Interviewer: The target is a CHY-type domain-containing protein from the Terrabacteria group: MPKVYGATVDQETRCTHYNTPFDVIAIKFKCCHKYYPCFKCHNESEKHRPKRWHSDEFDERAILCGVCGYEMPIETYMMTESCPECEAHFNNRCKFHYHHYFEI

The starting nanobody, numbered sequentially along its chain, is: QLQLVESGGGLVQPGGSLRLSCEASGFISDDDVSGWYRQAPGKQRELVAFIFGRDTTSYADSVKGRFTISRDNAKNTVYLQMNSLRPEDTAIYYCATRLMTDDEGTPAKVYWGKGTPVTVSS

Predicted complex (target, then binder):
């Protein structure tokens, strides 16, 4: 499993900001290529300006399943409800959170 | 519960065109992710295209330049325009929508249509 940075609270990438049973993903940030559980974890830990993935980059394997360590393309993540490898169910994140990670 | 109904599939010759429609029984906003999957016999279901927001689209490499996804919000309908069809495009095509809500801490939900068959005969 890749290293996950930020204020994690368990081994399944839940953090102090988002820790429901479904908060089991981490996002690789375009600006630093590090996995963080959420944008708040990234922005609290890093001094650089965050950069977002553009839609022509949605084939990047930038989404980590914190349950099994599977890394998936952004495009796969956007259309799935659960991890393709281990079937762990993902959170129904709202649209306001996606704009922190992706240019939409 | 949201229901998705596909139409527009059928038999077409190579090089031909089809337009698939996916009509939703409820409101679908620009904030939801809508898309098309396909599954050929003996193969895994694969993502063909999705649309998010007004202009954010993504396509599988095998269909780029030939297929176009679009949305008509007034009709609650998502379209897949398929041009320059090839025998390898033969599959059952499924519409899917991932609803996005402000409701954090709920499980992700994807709704699926029943599929519409497309056959491209050489």
């Amino acid at each position: 499993m890749p290293k996950v940075y930020g204020a994690t609270v368990d081994q399944e990438t839940r953090c102090t900001h988002y820790n429901t049973p479904f908060d089991v993903i981490a996002i690789k940030f375009k600006c630093c290529h590090k996995y963080y559980p959420c944008f708040k974890c990234h922005n609290e830990s890093e001094k650089h300006r965050p950069k977002r993935w553009h839609s022509d980059e949605f084939d990047e394997r930038a989404i980590l399943c914190g349950v099994c360590g599977y890394e998936m393309p952004i495009e796969t993540y956007m259309m799935t409800e659960s991890c393709p490898e281990c079937e762990a169910h993902f959170n129904n994140r709202c649209k306001f959170h996606y704009h922190h990670y992706f240019e939409i | 519960q949201l229901q998705l109904v596909e139409s527009g599939g059928g038999l077409v010759q190579p090089g031909g065109s089809l337009r698939l429609s996916c009509e939703a029984s409820g409101f679908i906003s620009d904030d939801d992710v809508s898309g098309w999957y396909r599954q050929a016999p003996g193969k895994q279901r694969e993502l063909v295209a999705f649309i998010f927001g007004r202009d954010t689209t993504s396509y599988a490499d095998s269909v780029k330049g030939r297929f176009t996804i679009s949305r008509d919000n007034a009709k609650n309908t998502v379209y897949l325009q398929m041009n320059s069809l090839r025998p390898e495009d033969t599959a059952i095509y499924y519409c899917a929508t991932r609803l996005m809500t402000d409701d954090e801490g709920t499980p992700a939900k994807v709704y699926w249509g029943k599929g519409t068959p497309v056959t491209v005969s050489s």

Designer: Every structure and effect on binding here is predicted by a model rather than measured.

Interviewer: What do the binder mutations Asp31Ser in CDR1 and Val110Trp in CDR3 do in the first round?

Designer: Computed binding goes down. Asp31 forms a salt bridge with the target's Lys95, while Val110 rests against its Thr80 and Glu81. The variant cannot be placed reliably, so the lost charge, the bulky tryptophan or both could be responsible.

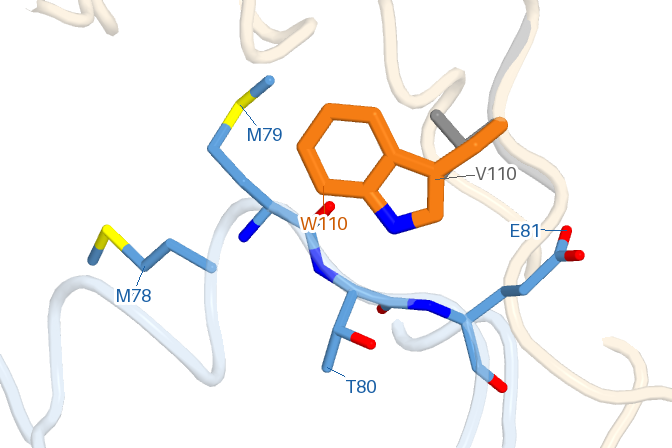
Val110Trp laid onto the earlier pose, with the old side chain gray, the new one orange, and target residues Met78, Met79, Thr80 and Glu81 blue. Throughout, dashed lines are the polar contacts of just the one model drawn; the discussion ignores those that don't recur across predictions.

Interviewer: What about Thr101Ser in CDR3?

Designer: It is predicted to diminish binding. Thr101 hydrogen-bonds to the target's Asn92. Serine keeps a hydroxyl but lacks the methyl group that may help orient it, though its own contacts are uncertain.

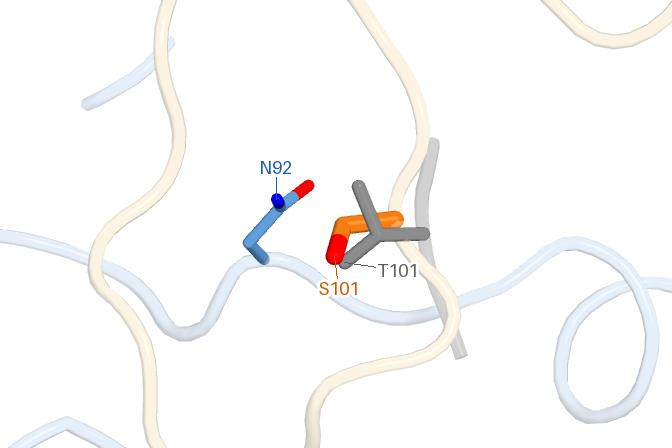
Thr101Ser beside the target's Asn92.

Interviewer: And Gly105Tyr, in the same loop?

Designer: Computed binding drops. The Gly105 backbone hydrogen-bonds to the target's Asn91. Glycine allows turns that other residues resist, so tyrosine might distort the loop, but there is no dependable structure to confirm that.

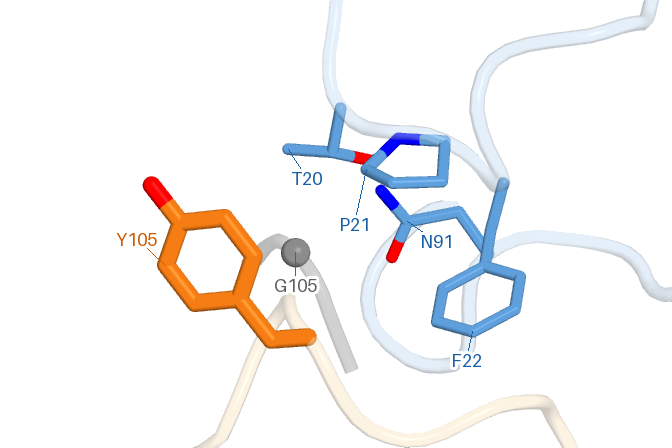
Gly105Tyr with target residues Thr20, Pro21, Phe22 and Asn91.

Interviewer: How does the CDR3 pair Ala108Ser and Val110Lys fare?

Designer: Together they lower predicted binding. Both original residues lie against the target's Glu81, and the Ala108 backbone bonds to its His89 and Phe90. Polar replacements may suit this close packing poorly, despite the acid nearby. Their placement is unclear, and neither can be blamed alone.

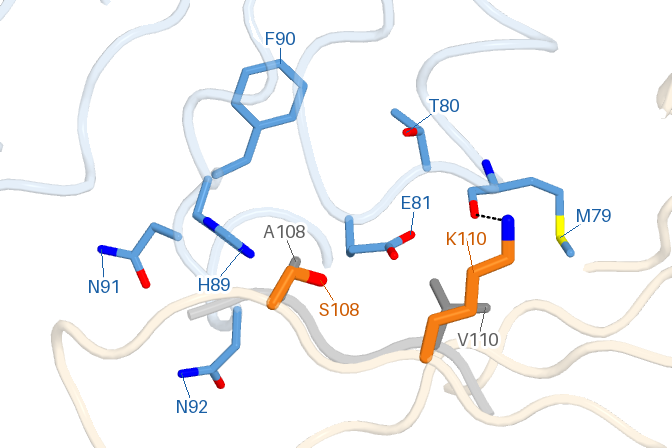
Ala108Ser and Val110Lys near target residues Thr80, Glu81, His89 and Phe90.

Interviewer: What happens with Phe50Tyr in CDR2?

Designer: Binding goes down in the prediction. Phe50 sits among the target's Phe58, Glu75, Met78 and Met79. The model cannot settle on an arrangement for the variant, but an added hydroxyl could be hard to accommodate in this largely hydrophobic spot.

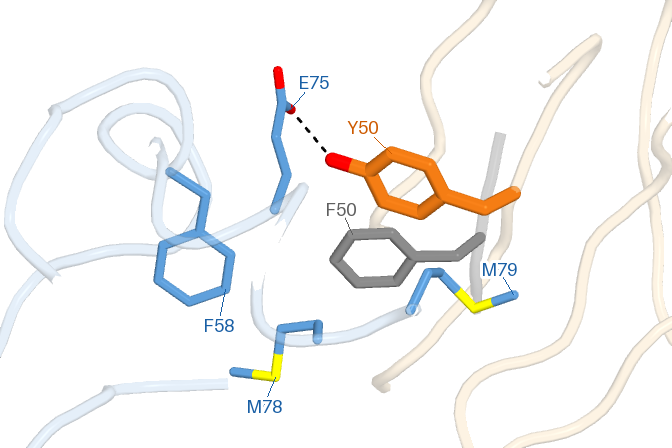
Phe50Tyr among target residues Phe58, Glu75, Met78 and Met79.

Interviewer: And Met100Phe in CDR3?

Designer: That diminishes computed binding. Met100 leans on the target's Tyr98. A rigid ring may fit there less easily than a flexible chain, although where the phenylalanine would sit is unresolved.

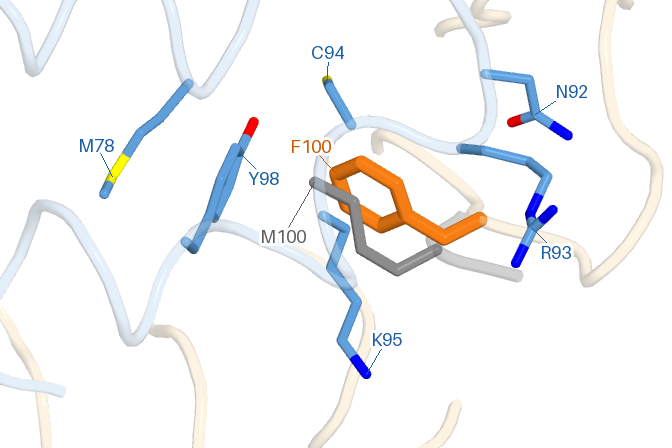
Met100Phe with target residues including Arg93, Cys94, Lys95 and Tyr98.

Interviewer: Suppose Asp31Ser is paired with Phe52Asp in CDR2?

Designer: Predicted binding falls. The pair removes both the charge facing the target's Lys95 and a ring touching its Met78, Tyr98 and Ile104. Burying aspartate on that hydrophobic patch is probably costly, but the new geometry is uncertain and neither mutation is isolated.

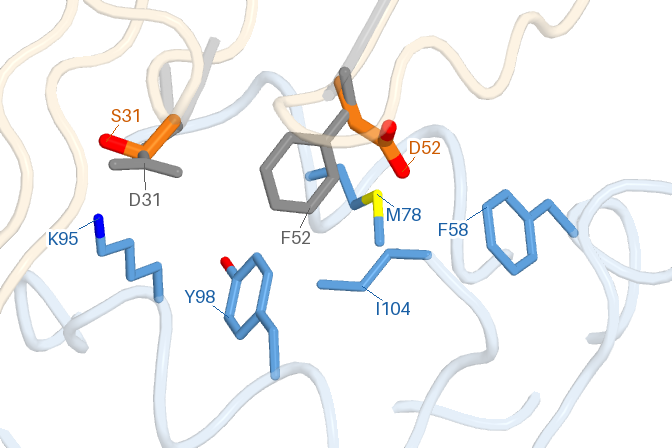
Phe52Asp and Asp31Ser laid onto the earlier pose, with target residues Met78, Lys95, Tyr98 and Ile104.

Interviewer: What does Val33Trp do in CDR1?

Designer: It is expected to diminish binding, so the starting sequence remains the best design so far. Val33 touches the target's Met79, and tryptophan may simply be too large there. No trustworthy arrangement emerges to check that.

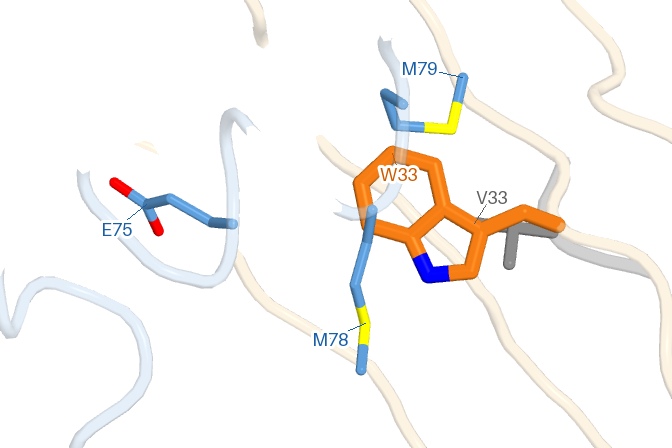
Val33Trp overlaid on the earlier pose, near target residues Glu75, Met78 and Met79.

Interviewer: How about Leu99Lys in CDR3?

Designer: Computed binding goes up, and Lys99 is carried forward. Leucine and lysine both only graze the target's Asn92, so direct contact doesn't explain it. The binder's neighbouring Arg98 gains a hydrogen bond to the backbone of the target's Thr80, which suggests an indirect effect on the loop.

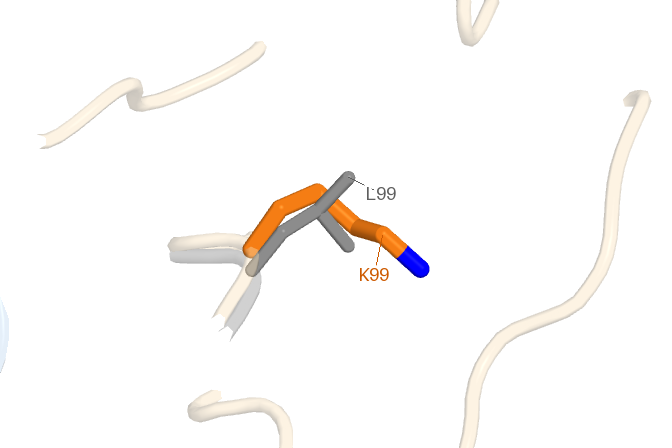
Leu99Lys, with no target residue close enough to draw.

Interviewer: And Lys99Arg, at that same position?

Designer: Predicted binding is about level, so Lys99 stays. Arginine keeps the positive charge and the same glancing contact with the target's Asn92, which may be why they behave alike.

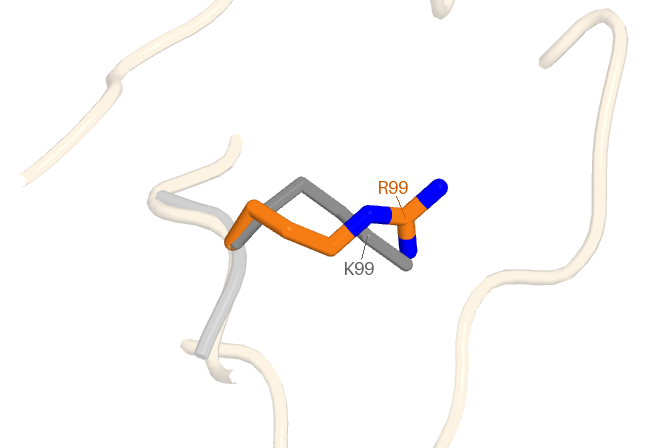
Lys99Arg, with no target residue within drawing distance.

Interviewer: What comes of Ser58Val in CDR2?

Designer: It is predicted to boost binding and joins the best design so far. Serine's hydrogen bond to the target's Glu75 gives way to valine packing against the target's Phe58. That hydrophobic contact may be worth more than a bond that competes with water, even though the binder's Phe50 also loses touch with the target's Met79.

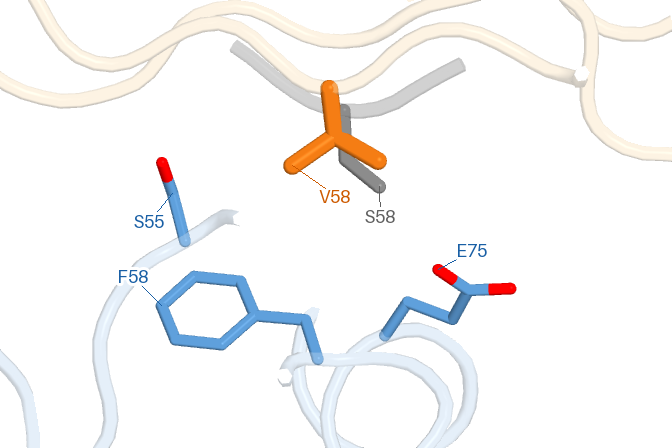
Ser58Val with target residues Ser55, Phe58 and Glu75.

Interviewer: This round combines Arg98Lys and Met100Leu in CDR3. What is the result?

Designer: Computed binding rises, and both are kept. Like arginine, Lys98 hydrogen-bonds to the target's Tyr98 and to its backbone at Tyr77 and Thr80, but it gives up the bonds to Met78 and Asn91. Leu100 keeps contact with the target's Tyr98 and adds Cys94 and Lys95, while the binder's Glu104 leaves the target's His97. Better packing might outweigh the lost bonds, but the credit belongs to the pair.

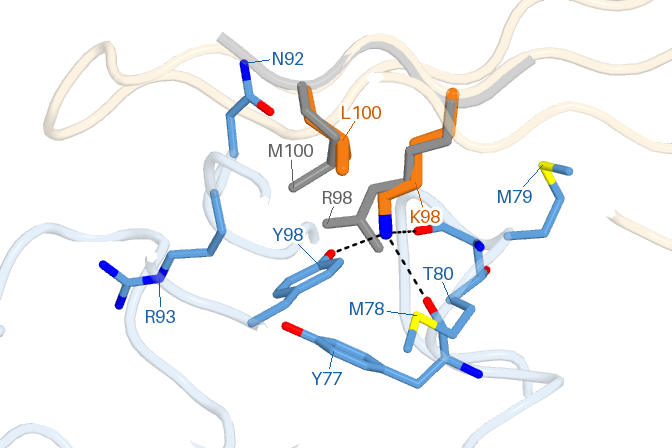
Arg98Lys and Met100Leu with target residues including Tyr77, Met79, Thr80 and Tyr98.

Interviewer: What about Phe52Ile in CDR2, with Leu100Met restoring the methionine?

Designer: The combination boosts predicted binding and becomes the best design so far. Ile52 still touches the target's Tyr98 and Ile104, without phenylalanine's contacts to Met78 and Lys95. Met100 stays against the target's Tyr98 and exchanges Cys94 and Lys95 for Arg93. These contacts don't readily explain the gain or reveal which mutation drives it.

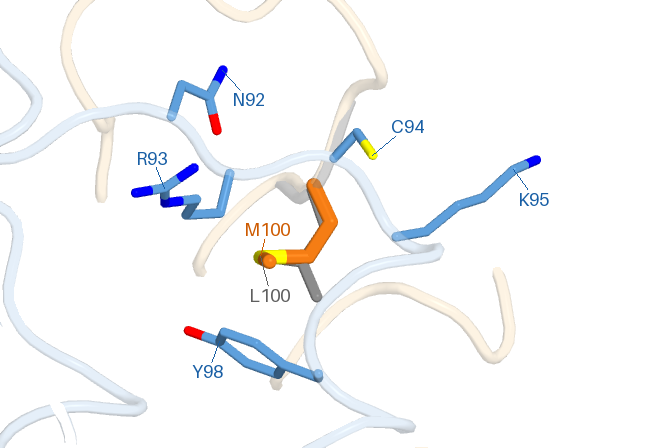
Leu100Met with target residues Asn92, Arg93, Cys94, Lys95 and Tyr98.

Interviewer: How does Lys98Asp in CDR3 compare?

Designer: Computed binding goes down sharply. Lys98 donates hydrogen bonds to the target's backbone at Tyr77 and Thr80. Aspartate is shorter, negative and unable to donate them, which is a likely cause, though the variant has no reliable placement.

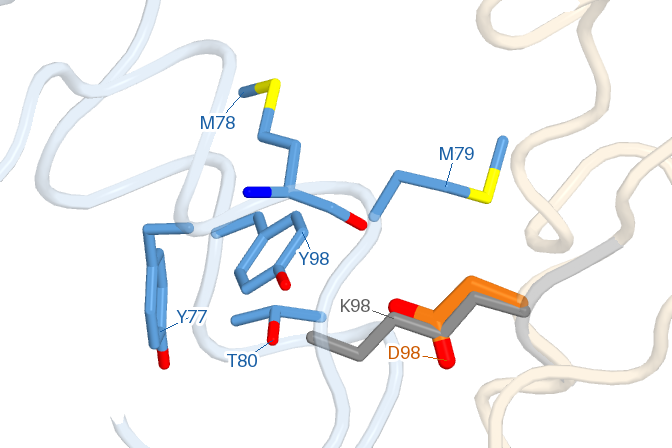
Lys98Asp laid onto the earlier pose, with target residues Tyr77, Met78, Met79, Thr80 and Tyr98.

Interviewer: And Lys98Phe?

Designer: It greatly diminishes predicted binding, so Lys98 remains. A ring could in principle replace lysine's packing against the target's Met79, but not its hydrogen bonds. The modelled complex is uncertain, yet the variants here together suggest a need for a long, positive hydrogen-bond donor.

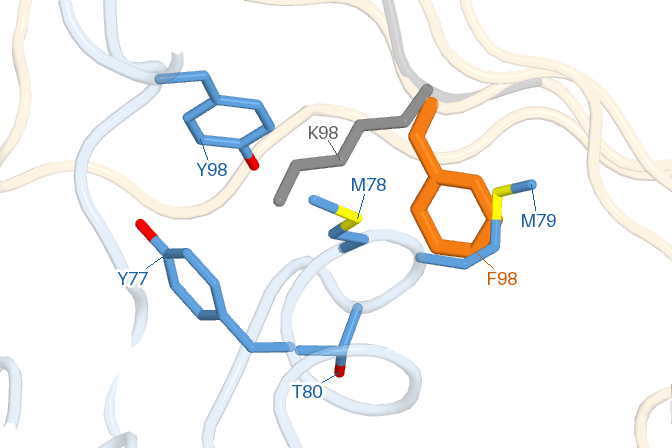
Lys98Phe overlaid on the earlier pose, with target residues Tyr77, Met78, Met79, Thr80 and Tyr98.

Interviewer: What does Asp102Phe do, further along CDR3?

Designer: Computed binding hardly moves, and the mutation is not kept. Aspartate only brushes the target's Cys94 and Phe96, whereas phenylalanine settles against Cys94. Closer contact here apparently adds little.

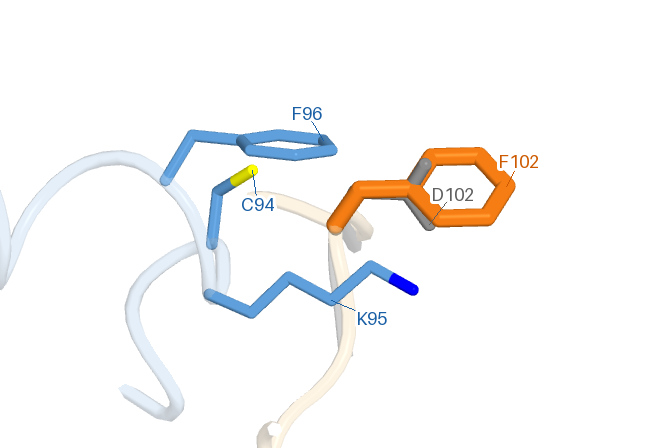
Asp102Phe beside target residues Cys94, Lys95 and Phe96.

Interviewer: And Ser34Ala in CDR1 with Thr106Asn in CDR3?

Designer: Predicted binding is essentially unchanged, so neither is carried forward. Residue 34 skims the target's Met79 either way. Residue 106 keeps its backbone-to-backbone hydrogen bond with the target's Asn92, which plausibly depends little on the side chain.

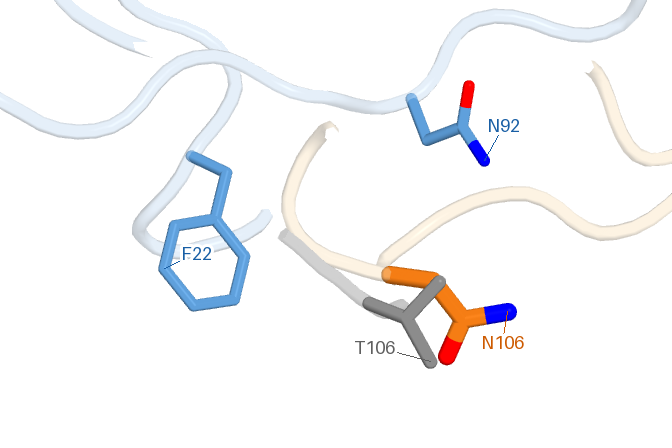
Thr106Asn near target residues Phe22 and Asn92.

Interviewer: Which design comes out best overall?

Designer: The one carrying Phe52Ile, Ser58Val, Arg98Lys and Leu99Lys. Its computed binding is far above the start's, and its interface is predicted with confidence. Its sequence is: QLQLVESGGGLVQPGGSLRLSCEASGFISDDDVSGWYRQAPGKQRELVAFIIGRDTTVYADSVKGRFTISRDNAKNTVYLQMNSLRPEDTAIYYCATKKMTDDEGTPAKVYWGKGTPVTVSS

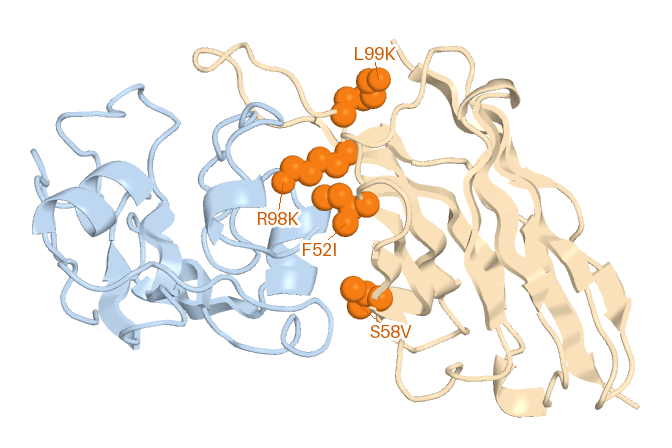
The whole final complex, with the target pale blue, the binder pale orange and the side chains that differ from the start as orange spheres.

Interviewer: So what does this target want from a binder?

Designer: The predictions favor a long, positive donor at binder position 98, lysine in the best design, reaching the target's Tyr98 and its backbone at Tyr77 and Thr80. Around it they favor hydrophobic side chains of fitting size. The binder's Val33 and Val110 meet the target's Met79, Phe50 meets Glu75 and Met78, and Val58 meets Phe58. The binder's Ile52 and Met100 both lie against the target's Tyr98.

They also favor preserving the CDR3 backbone bonds from positions 106, 108 and 110 to the target's Asn92, His89, Phe90 and Glu81, and keeping the binder's Thr101 and Gly105. Lysine or arginine is preferred to leucine at 99, despite scant contact. Asp31 retains its salt bridge to the target's Lys95, though its contribution is never isolated.

Above all, the predictions argue against an acidic or aromatic residue at binder position 98. They also disfavor large rings at 33, 100 and 105 and an added hydroxyl at 50. The case against aspartate at 52, serine at 108, and tryptophan or lysine at 110 is less certain, because it rests only on paired mutations.